# Reading the interface of a minibinder against a snail nucleotide hydrolase

The surface this binder covers is mostly helical, with exposed phenylalanines, leucines and tryptophans bordered by acidic side chains and stretches of accessible backbone. It belongs to putative 2'-deoxynucleoside 5'-phosphate N-hydrolase 1 from Pomacea canaliculata, and the 72-residue minibinder lays a β-sheet across it. Every structure here is modeled, and every verdict on binding is a prediction from those models, with nothing measured.

Target sequence: MSAKRKIFFAGSIGGGRQYQDLYMRIIEQLKLYGNVLSEFVGNPDIDGFLQDLQWTDKQCHEQDVIWLQESDVLVAECTQPSLGVGYEIARSEAMMKKILILFQAESESELPRKIRGLHNDTTFIVKDYREEELPGLLKDFFSKL

Starting binder: REEIDIDKTSKTIKEAKDKAIREFEENGYTILRTIEVENQAMILMTDPNGNRLLYFIRKEEDGFVGILRELR

Computed backbone of the complex, before any changes:
């Protein structure tokens, strides 16, 4: 029996309820393929909890790196711009993790070229998606790991 | 910095969290705030001396892992 994959899901925490609901739906599908280390990203109470936690910036940074290091795969939803998600993508690339970057096809914004240029058809995959395509897209991505 | 505790008796994250809370309170800790999702939980608390701690619980194959971290 093989160990379950560990998946780090990255999404913008400050993007509002619209994105929180989307992230929770993505996380539910990711659970079919492994354990999601950052499951809290979709929880609406996470901002309040983090405020009460009063982590130093160093503690927050260190914990994020620990989760990235533990993960086998990063799945990043990038439609809402986030410096934090950008950082997590860069750290995961440096660690040579498998990376899936998702950007909504109907978005009026643009995914930065530096992020699109990560795509290499094998370890780093950048996809424009519509939500109805997501189950098949995830199946294809995880089948090739 | 980290302590790992393994709970092999609980069936759900809520059970593992509630069990941890009881054990901490029995040892003089004060629970400040909790948050949970399906497979993970976090407990913010203080020890009897007022030092702040975070206890992270994660579901594993056959149980739950707890990781204790001191805060500043």
């Amino acid at each position: 029996m093989s160990a379950k994959r560990k998946i780090f899901f990255a999404g913008s925490i400050g993007g509002g309820r619209q994105y929180q609901d989307l992230y929770m739906r993505i996380i539910e599908q990711l659970k079919l393929y492994g354990n999601v280390l950052s499951e809290f990203v979709g929880n609406p109470d996470i901002d309040g909890f983090l405020q009460d936690l009063q982590w130093t910036d160093k503690q927050c940074h260190e914990q994020d790196v620990i989760w990235l290091q533990e993960s086998d795969v990063l799945v990043a939803e990038c439609t809402q711009p986030s410096l934090g998600v950008g950082y997590e993508i860069a750290r995961s690339e440096a660690m040579m993790k498998k990376i899936l970057i998702l950007f909504q096809a109907e978005s009026e914004s643009e995914l930065p070229r530096k992020i699109r240029g990560l795509h290499n058809d094998t370890t780093f995959i950048v996809k424009d998606y519509r939500e109805e395509e997501l189950p098949g897209l995830l199946k294809d991505f995880f089948s090739k790991l | 910095r980290e302590e790992i505790d393994i709970d092999k008796t609980s069936k759900t994250i809520k059970e593992a969290k509630d069990k941890a809370i009881r054990e901490f309170e029995e040892n003089g800790y004060t629970i400040l705030r909790t948050i949970e999702v399906e497979n993970q939980a976090m407990i913010l608390m203080t020890d009897p001396n007022g030092n702040r701690l975070l206890y992270f619980i994660r579901k594993e194959e056959d149980g739950f892992v707890g990781i204790l971290r001191e805060l500043r």

Each trial applies a few swaps to the baseline, meaning the best design so far. Swaps are always in the binder, and target residues are marked as such.

## The loop after strand 2 and the sheet around it

In trial 1, with Glu38Tyr and Arg58Leu, predicted binding appears greatly diminished. The model cannot place this variant reliably. In the baseline, loop residue Glu38 forms a salt bridge with target Lys31, and Arg58 on strand 4 forms another with target Glu70. Both charges go at once, so either loss could be responsible.

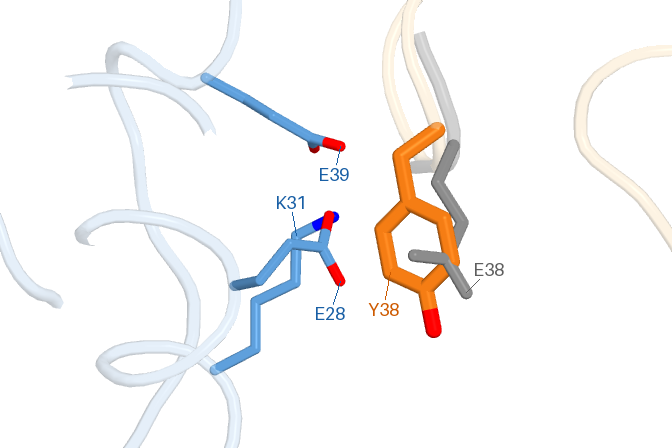
Glu38Tyr overlaid on the earlier pose near target Glu28, Lys31 and Glu39, with the old side chain gray, the new one orange and target residues blue. Here and below, any dashes link polar atoms that lie close in one sampled model; the text follows the consensus of the predictions, so the two can differ.

For Thr34Leu, Val37His and Arg52Gln, trial 2 computes much weaker binding. No dependable pose emerges. Thr34 only grazes the target, but Val37 nestles against target Glu39, Phe40 and Asn43, and Arg52 hydrogen-bonds to the backbone of target Asp52 and Leu53. Histidine may crowd the loop, or glutamine may be too short to reach that backbone.

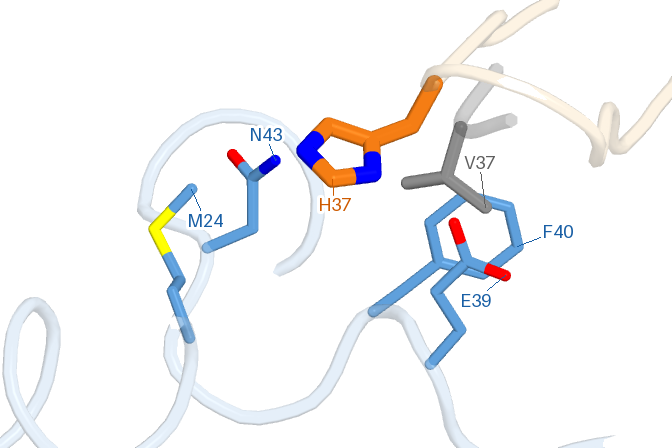
Val37His with target Met24, Glu39, Phe40 and Asn43.

The Arg33Phe, Gln40Val and Glu61Gln variant of trial 3 looks like a far worse binder in the model. Its placement is uncertain. Arg33 on strand 2 normally lies along target Phe49, hydrogen-bonds to the backbone of target Gly48 and pairs with target Asp52. Gln40 on strand 3 bonds to the backbone of target Val36 and Leu37. Neither replacement side chain can make those polar interactions, while Glu61 has little contact to lose.

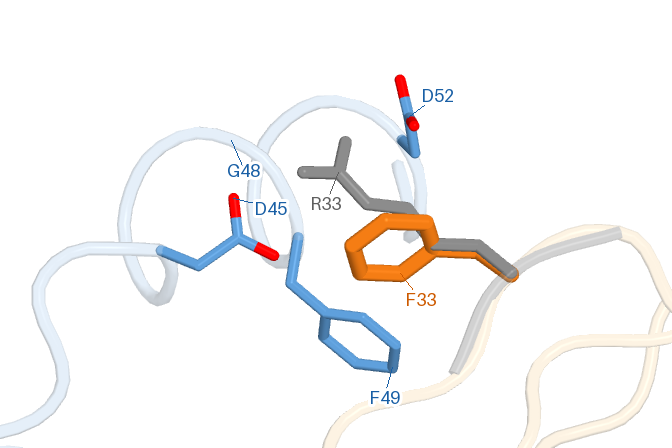
Arg33Phe overlaid on the earlier pose near target Asp45, Gly48, Phe49 and Asp52.

Trial 4 brings Asn39Tyr and Arg69His, and predicted binding is preserved. Tyr39 keeps the loop's backbone hydrogen bond to target Glu39 and leans on target Lys31. On strand 5, His69 only brushes target Gln63, where arginine makes a hydrogen bond. The changes may be minor or may cancel, and the starting design remains the baseline.

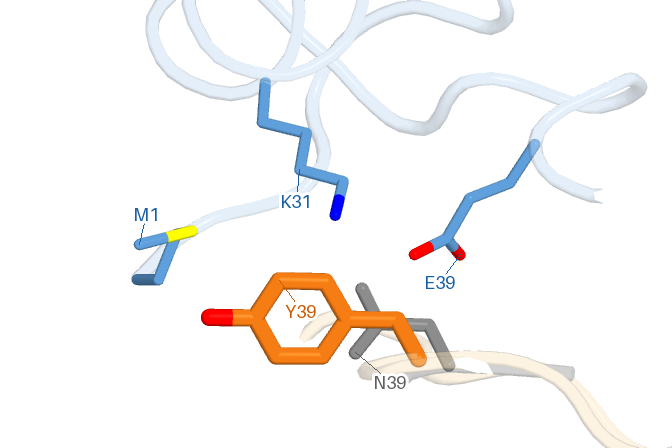
Asn39Tyr with target Met1, Lys31 and Glu39.

## Strands 3 to 5 and their loops

Trial 5 evaluates Val37Ala and Phe56Met, and the result is a tighter predicted binder. Ala37 still meets target Glu39 and Phe40 but lets go of target Asn43, as does the backbone of Glu36. On strand 4, Met56 rests against target Gln63, whereas phenylalanine touches target Phe40 and Trp67. The contacts alone do not explain the gain, though smaller or more flexible side chains might let the sheet settle better. Both swaps enter the baseline.

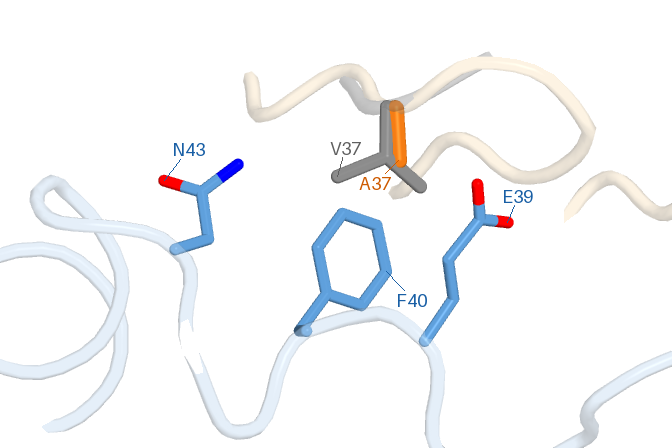
Val37Ala with target Glu39, Phe40 and Asn43.

In trial 6, Glu26Ser, Glu61Asp and Arg69Met seem to help predicted binding. Position 26, on the binder's helix, has no lasting target contact either way. Asp61 sits more closely against target Lys4, and Gln40 gains contact with target Glu39. Met69 trades arginine's glancing contacts for packing against target Trp55, a natural partner for a flexible, nonpolar side chain. The credit cannot be divided, and all three swaps carry forward.

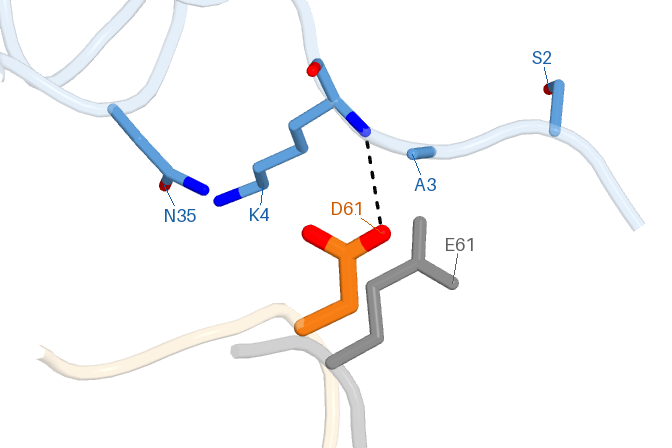
Glu61Asp with target Ser2, Ala3, Lys4 and Asn35.

With Ala37Val and Arg58Tyr in trial 7, modeled binding appears diminished. Val37 regains target Asn43, and Gln40 adds hydrogen bonds to the target backbone. Tyr58 lies against target Trp67 and hydrogen-bonds to it, but the salt bridge to target Glu70 is gone. That loss may outweigh the new contacts, although restoring valine also undoes part of trial 5.

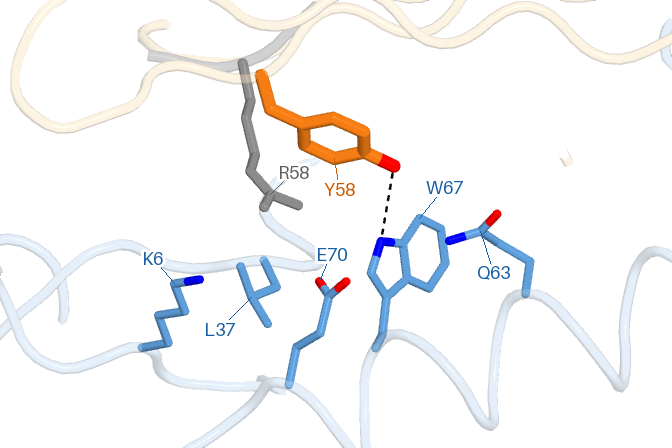
Arg58Tyr with target Lys6, Leu37, Gln63, Trp67 and Glu70.

Computed binding is essentially unaltered by Leu44Ile and Arg72Ile in trial 8. On strand 3, Ile44 covers the same target Phe49, Asp52 and Leu53 as leucine, suggesting that either shape suits this patch. The terminal residue 72 only skims the target in both forms. Neither swap is kept.

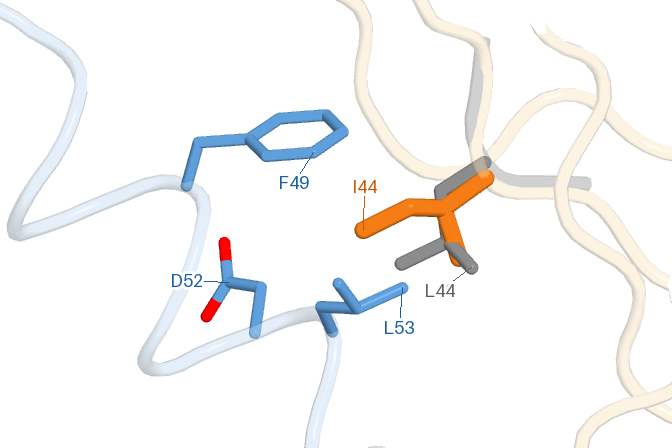
Leu44Ile with target Phe49, Asp52 and Leu53.

Trial 9's variant, Asn39Ile with Leu71Trp, looks like a much poorer binder by prediction. Ile39 keeps its backbone bond and adds contact with target Asn35 and Glu39. Near the binder's C-terminus, Trp71 spreads beyond target Leu53 onto Trp55 and Gln59. Meanwhile, Arg52 exchanges its hydrogen bond to the backbone of target Leu53 for one to target Gln54. The bulky ring may disturb its neighbors, so touching more surface need not mean fitting better.

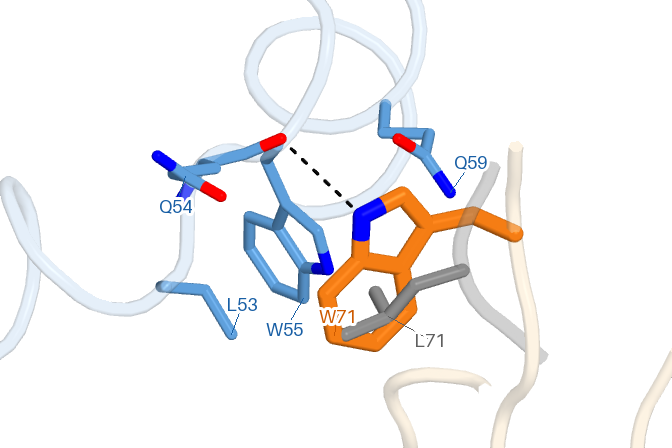
Leu71Trp with target Leu53, Gln54, Trp55 and Gln59.

Trial 10 pairs Asn39Leu with Met42Glu, and predicted binding drops sharply. Leu39 makes much the same contacts as Ile39, while Gln40 and Arg58 each lose some packing. Glu42 takes methionine's place on strand 3, against target Phe40 and Phe49. Burying a carboxylate between aromatic rings is usually costly, which makes it the likelier culprit, though Leu39 is not cleared.

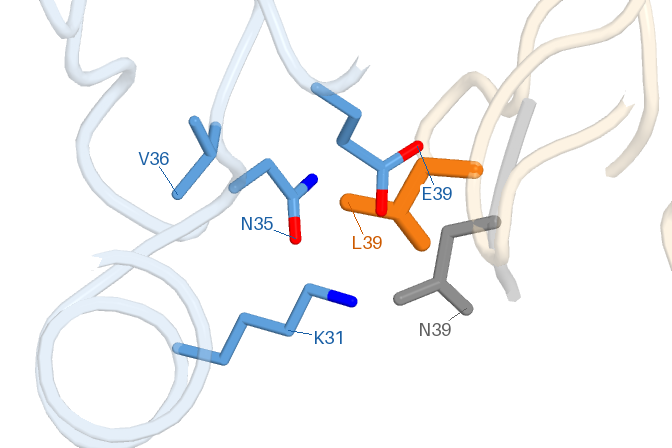
Asn39Leu with target Lys31, Asn35, Val36 and Glu39.

## Polar contacts around the hydrophobic patch

Under evaluation in trial 11 are Glu38Gln and Gln40Asn, giving a predicted binder about as tight as the baseline. Gln38 replaces the salt bridge to target Lys31 with a hydrogen bond and removes a negative charge near target Glu28 and Glu39, plausibly an even trade. Asn40 keeps the bond to the backbone of target Val36, loses the one to Leu37 and gains one to target Glu39. The baseline stays.

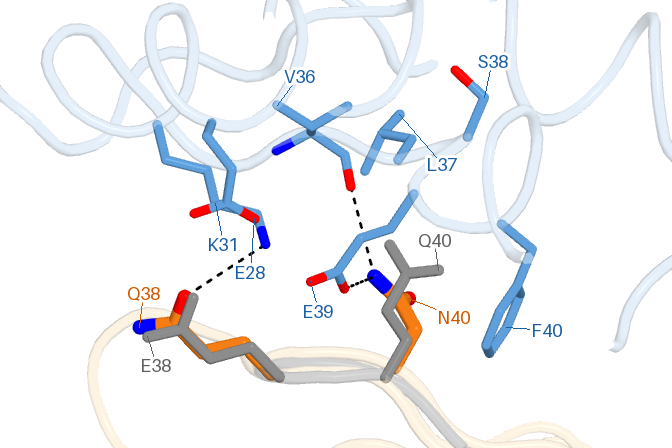
Gln40Asn and Glu38Gln with target Glu28, Lys31, Val36, Leu37, Glu39 and Phe40.

Arg1Gln, Arg33Phe and Gln40Ser, in trial 12, seem to hurt predicted binding badly. The model finds no trustworthy arrangement. Arg1 has only light contact with target Gln63 and Ile66 to give up. As in trial 3, position 33 loses its charge and hydrogen bond while position 40 gets shorter, so those two effects remain entangled.

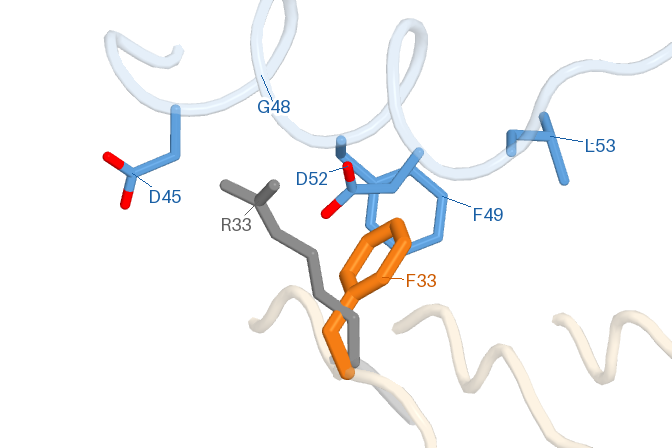
Arg33Phe overlaid on the earlier pose near target Gly48, Phe49, Asp52 and Leu53.

In the presence of Glu36Asp and Arg58Ile, trial 13 shows greatly reduced predicted binding. Asp36 on strand 2 recovers a backbone hydrogen bond to target Asn43. Ile58 abandons target Leu37 and Glu70 and just grazes target Asn35. Leucine, tyrosine and isoleucine at 58 have all accompanied declines, which suggests that the salt bridge is worth arginine's closeness to the like-charged target Lys6.

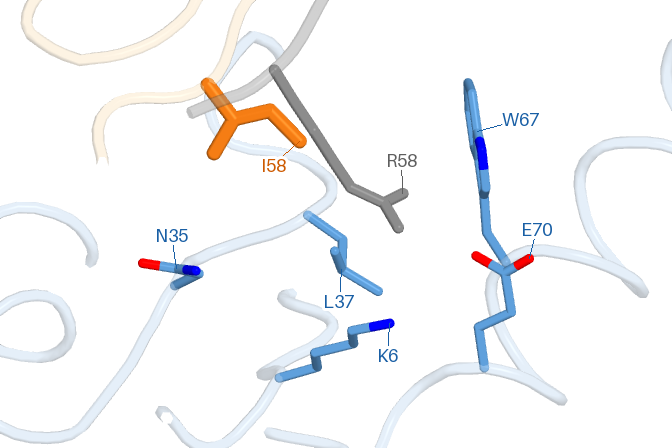
Arg58Ile with target Lys6, Asn35, Leu37, Trp67 and Glu70.

Trial 14 computes far weaker binding for Arg33Glu with Leu71Phe. Glu33 still lies against target Phe49, but it loses the bond to target Gly48 and faces target Asp52 with a like charge. Phe71 extends from target Leu53 to Trp55. Turning attraction into repulsion is the simplest explanation, although this is also another aromatic residue at 71 in a declining variant.

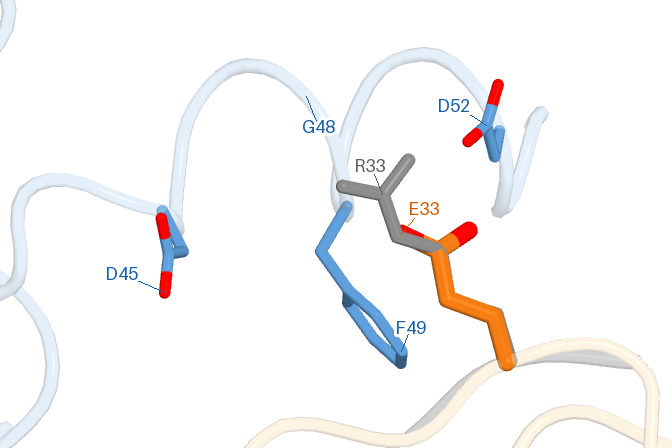
Arg33Glu with target Asp45, Gly48, Phe49 and Asp52.

The Gln40His and Arg72Asp variant in trial 15 looks like a better binder than the baseline in the model. His40 gives up glutamine's bonds to the backbone of target Val36 and Leu37. Instead, its ring fits against target Leu37, Glu39 and Phe40, and it gains a hydrogen bond to target Glu39. Asp72 has no sustained contact, and Arg52 loses its bond to the backbone of target Asp52. The polar ring is the more plausible source of the gain, though it is not tested alone. Both swaps join the baseline.

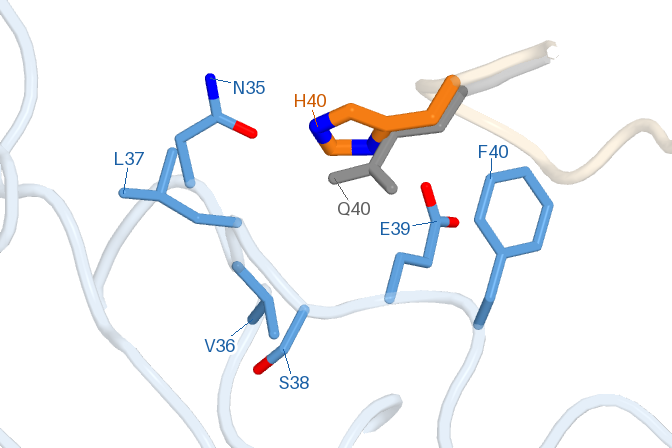
Gln40His with target Val36, Leu37, Glu39 and Phe40.

## Strand 2 and its neighbors

Trial 16 combines Glu36Lys, Ala37Ser and Asp61Gly, and modeled binding holds level. The backbone of Lys36 and the still-small Ser37 both hydrogen-bond to target Asn43, and Glu60 gains a salt bridge to target Lys6. Gly61 loses aspartate's bond to the backbone of target Lys4, and Arg1 loses one to target Gln63. Gains and losses may balance, and the swaps are left behind.

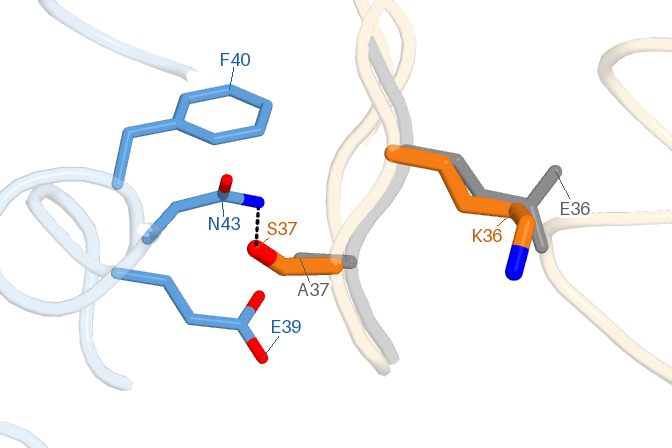
Ala37Ser and Glu36Lys with target Glu39, Phe40 and Asn43.

Trial 17 tests Ile35Arg and Glu38His, yielding a far looser predicted binder. Its position on the target is unresolved. Ile35 normally sits among target Phe40, Asn43, Asp45, Ile46 and Phe49, a largely nonpolar seat that probably suits a long, charged side chain poorly. His38 also gives up the salt bridge to target Lys31. Since glutamine is tolerated there, any harm from histidine would likely involve shape as well as charge.

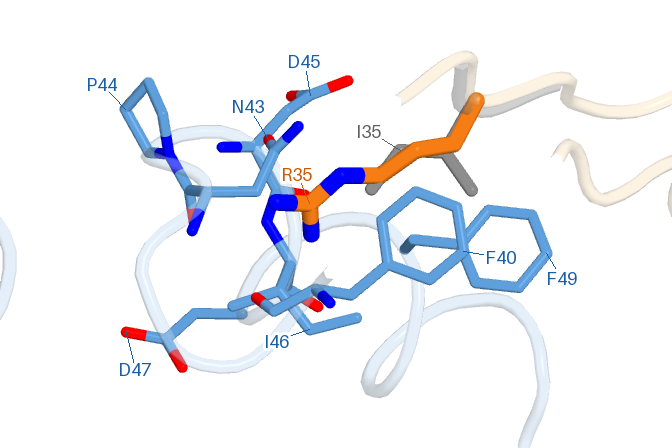
Ile35Arg overlaid on the earlier pose near target Phe40, Asn43, Asp45, Ile46 and Phe49.

In trial 18, Arg33Trp and Glu36Lys seem very damaging to predicted binding. No reliable complex is modeled. Lys36 is tolerated in trial 16, albeit with different partners, so suspicion falls on Trp33. Tryptophan offers plenty of surface for target Phe49 but cannot form arginine's salt bridge with target Asp52.

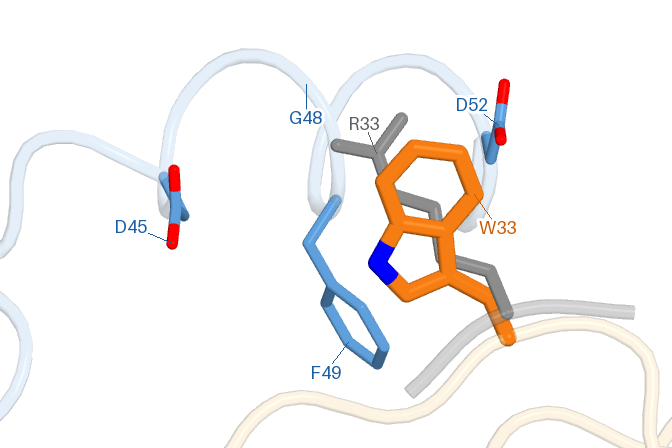
Arg33Trp with target Asp45, Gly48, Phe49 and Asp52.

With Arg33Gln, Met42Ile and Lys59Tyr in trial 19, predicted binding appears severely diminished. The pose is again uncertain. Glutamine can donate hydrogen bonds but lacks arginine's reach and charge, and branched isoleucine may fit target Phe40 and Phe49 less well than methionine. Lys59 on strand 4 bonds to target Asn35 through its backbone, which tyrosine could in principle preserve.

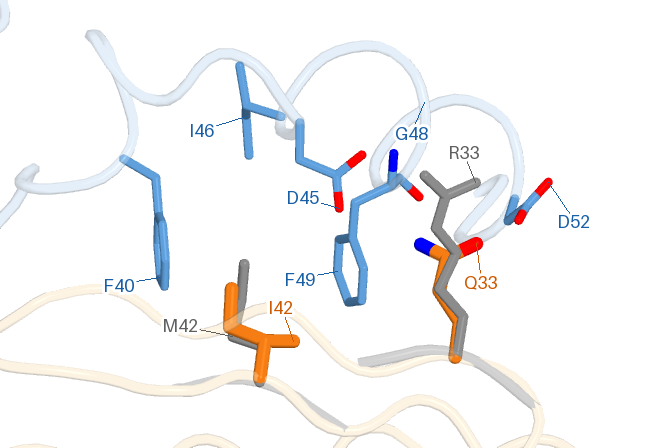
Arg33Gln and Met42Ile overlaid on the earlier pose near target Phe40, Ile46, Gly48, Phe49 and Asp52.

## The whole interface

The best design comes from trial 15 and carries Glu26Ser, Val37Ala, Gln40His, Phe56Met, Glu61Asp, Arg69Met and Arg72Asp. It is predicted to bind far better than the starting design, with a confidently modeled interface.

Final binder: REEIDIDKTSKTIKEAKDKAIREFESNGYTILRTIEAENHAMILMTDPNGNRLLYMIRKEDDGFVGILMELD

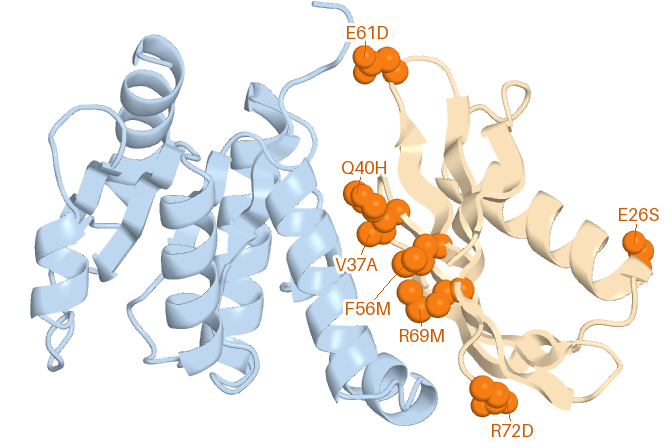
The final complex, with the target pale blue, the binder pale orange and side chains that differ from the start as orange spheres.

The predictions favor a nonpolar center over target Phe40, Phe49, Leu53 and Trp55. The binder supplies it with Ile35, Met42, leucine or isoleucine at 44, Leu54, Met69 and Leu71, with Met56 nearby against target Gln63.

Around that center, they favor arginine at 33 for target Asp52 and Gly48, and arginine at 58 for target Glu70. Every variant replacing either does worse, though always alongside other swaps. Arg52 also reaches the target backbone. Where the binder's loop meets target Glu39, the models prefer small alanine or serine at 37, glutamate or glutamine at 38, and histidine at 40, with the loop's backbone hydrogen bonds intact.

The predictions argue against charges at 35 or 42, aromatic bulk at 71, isoleucine or leucine at 39, and valine or serine at 40, all on the evidence of combined swaps. Above all, they favor keeping the arginine salt bridges at the rim over trading them for more hydrophobic surface.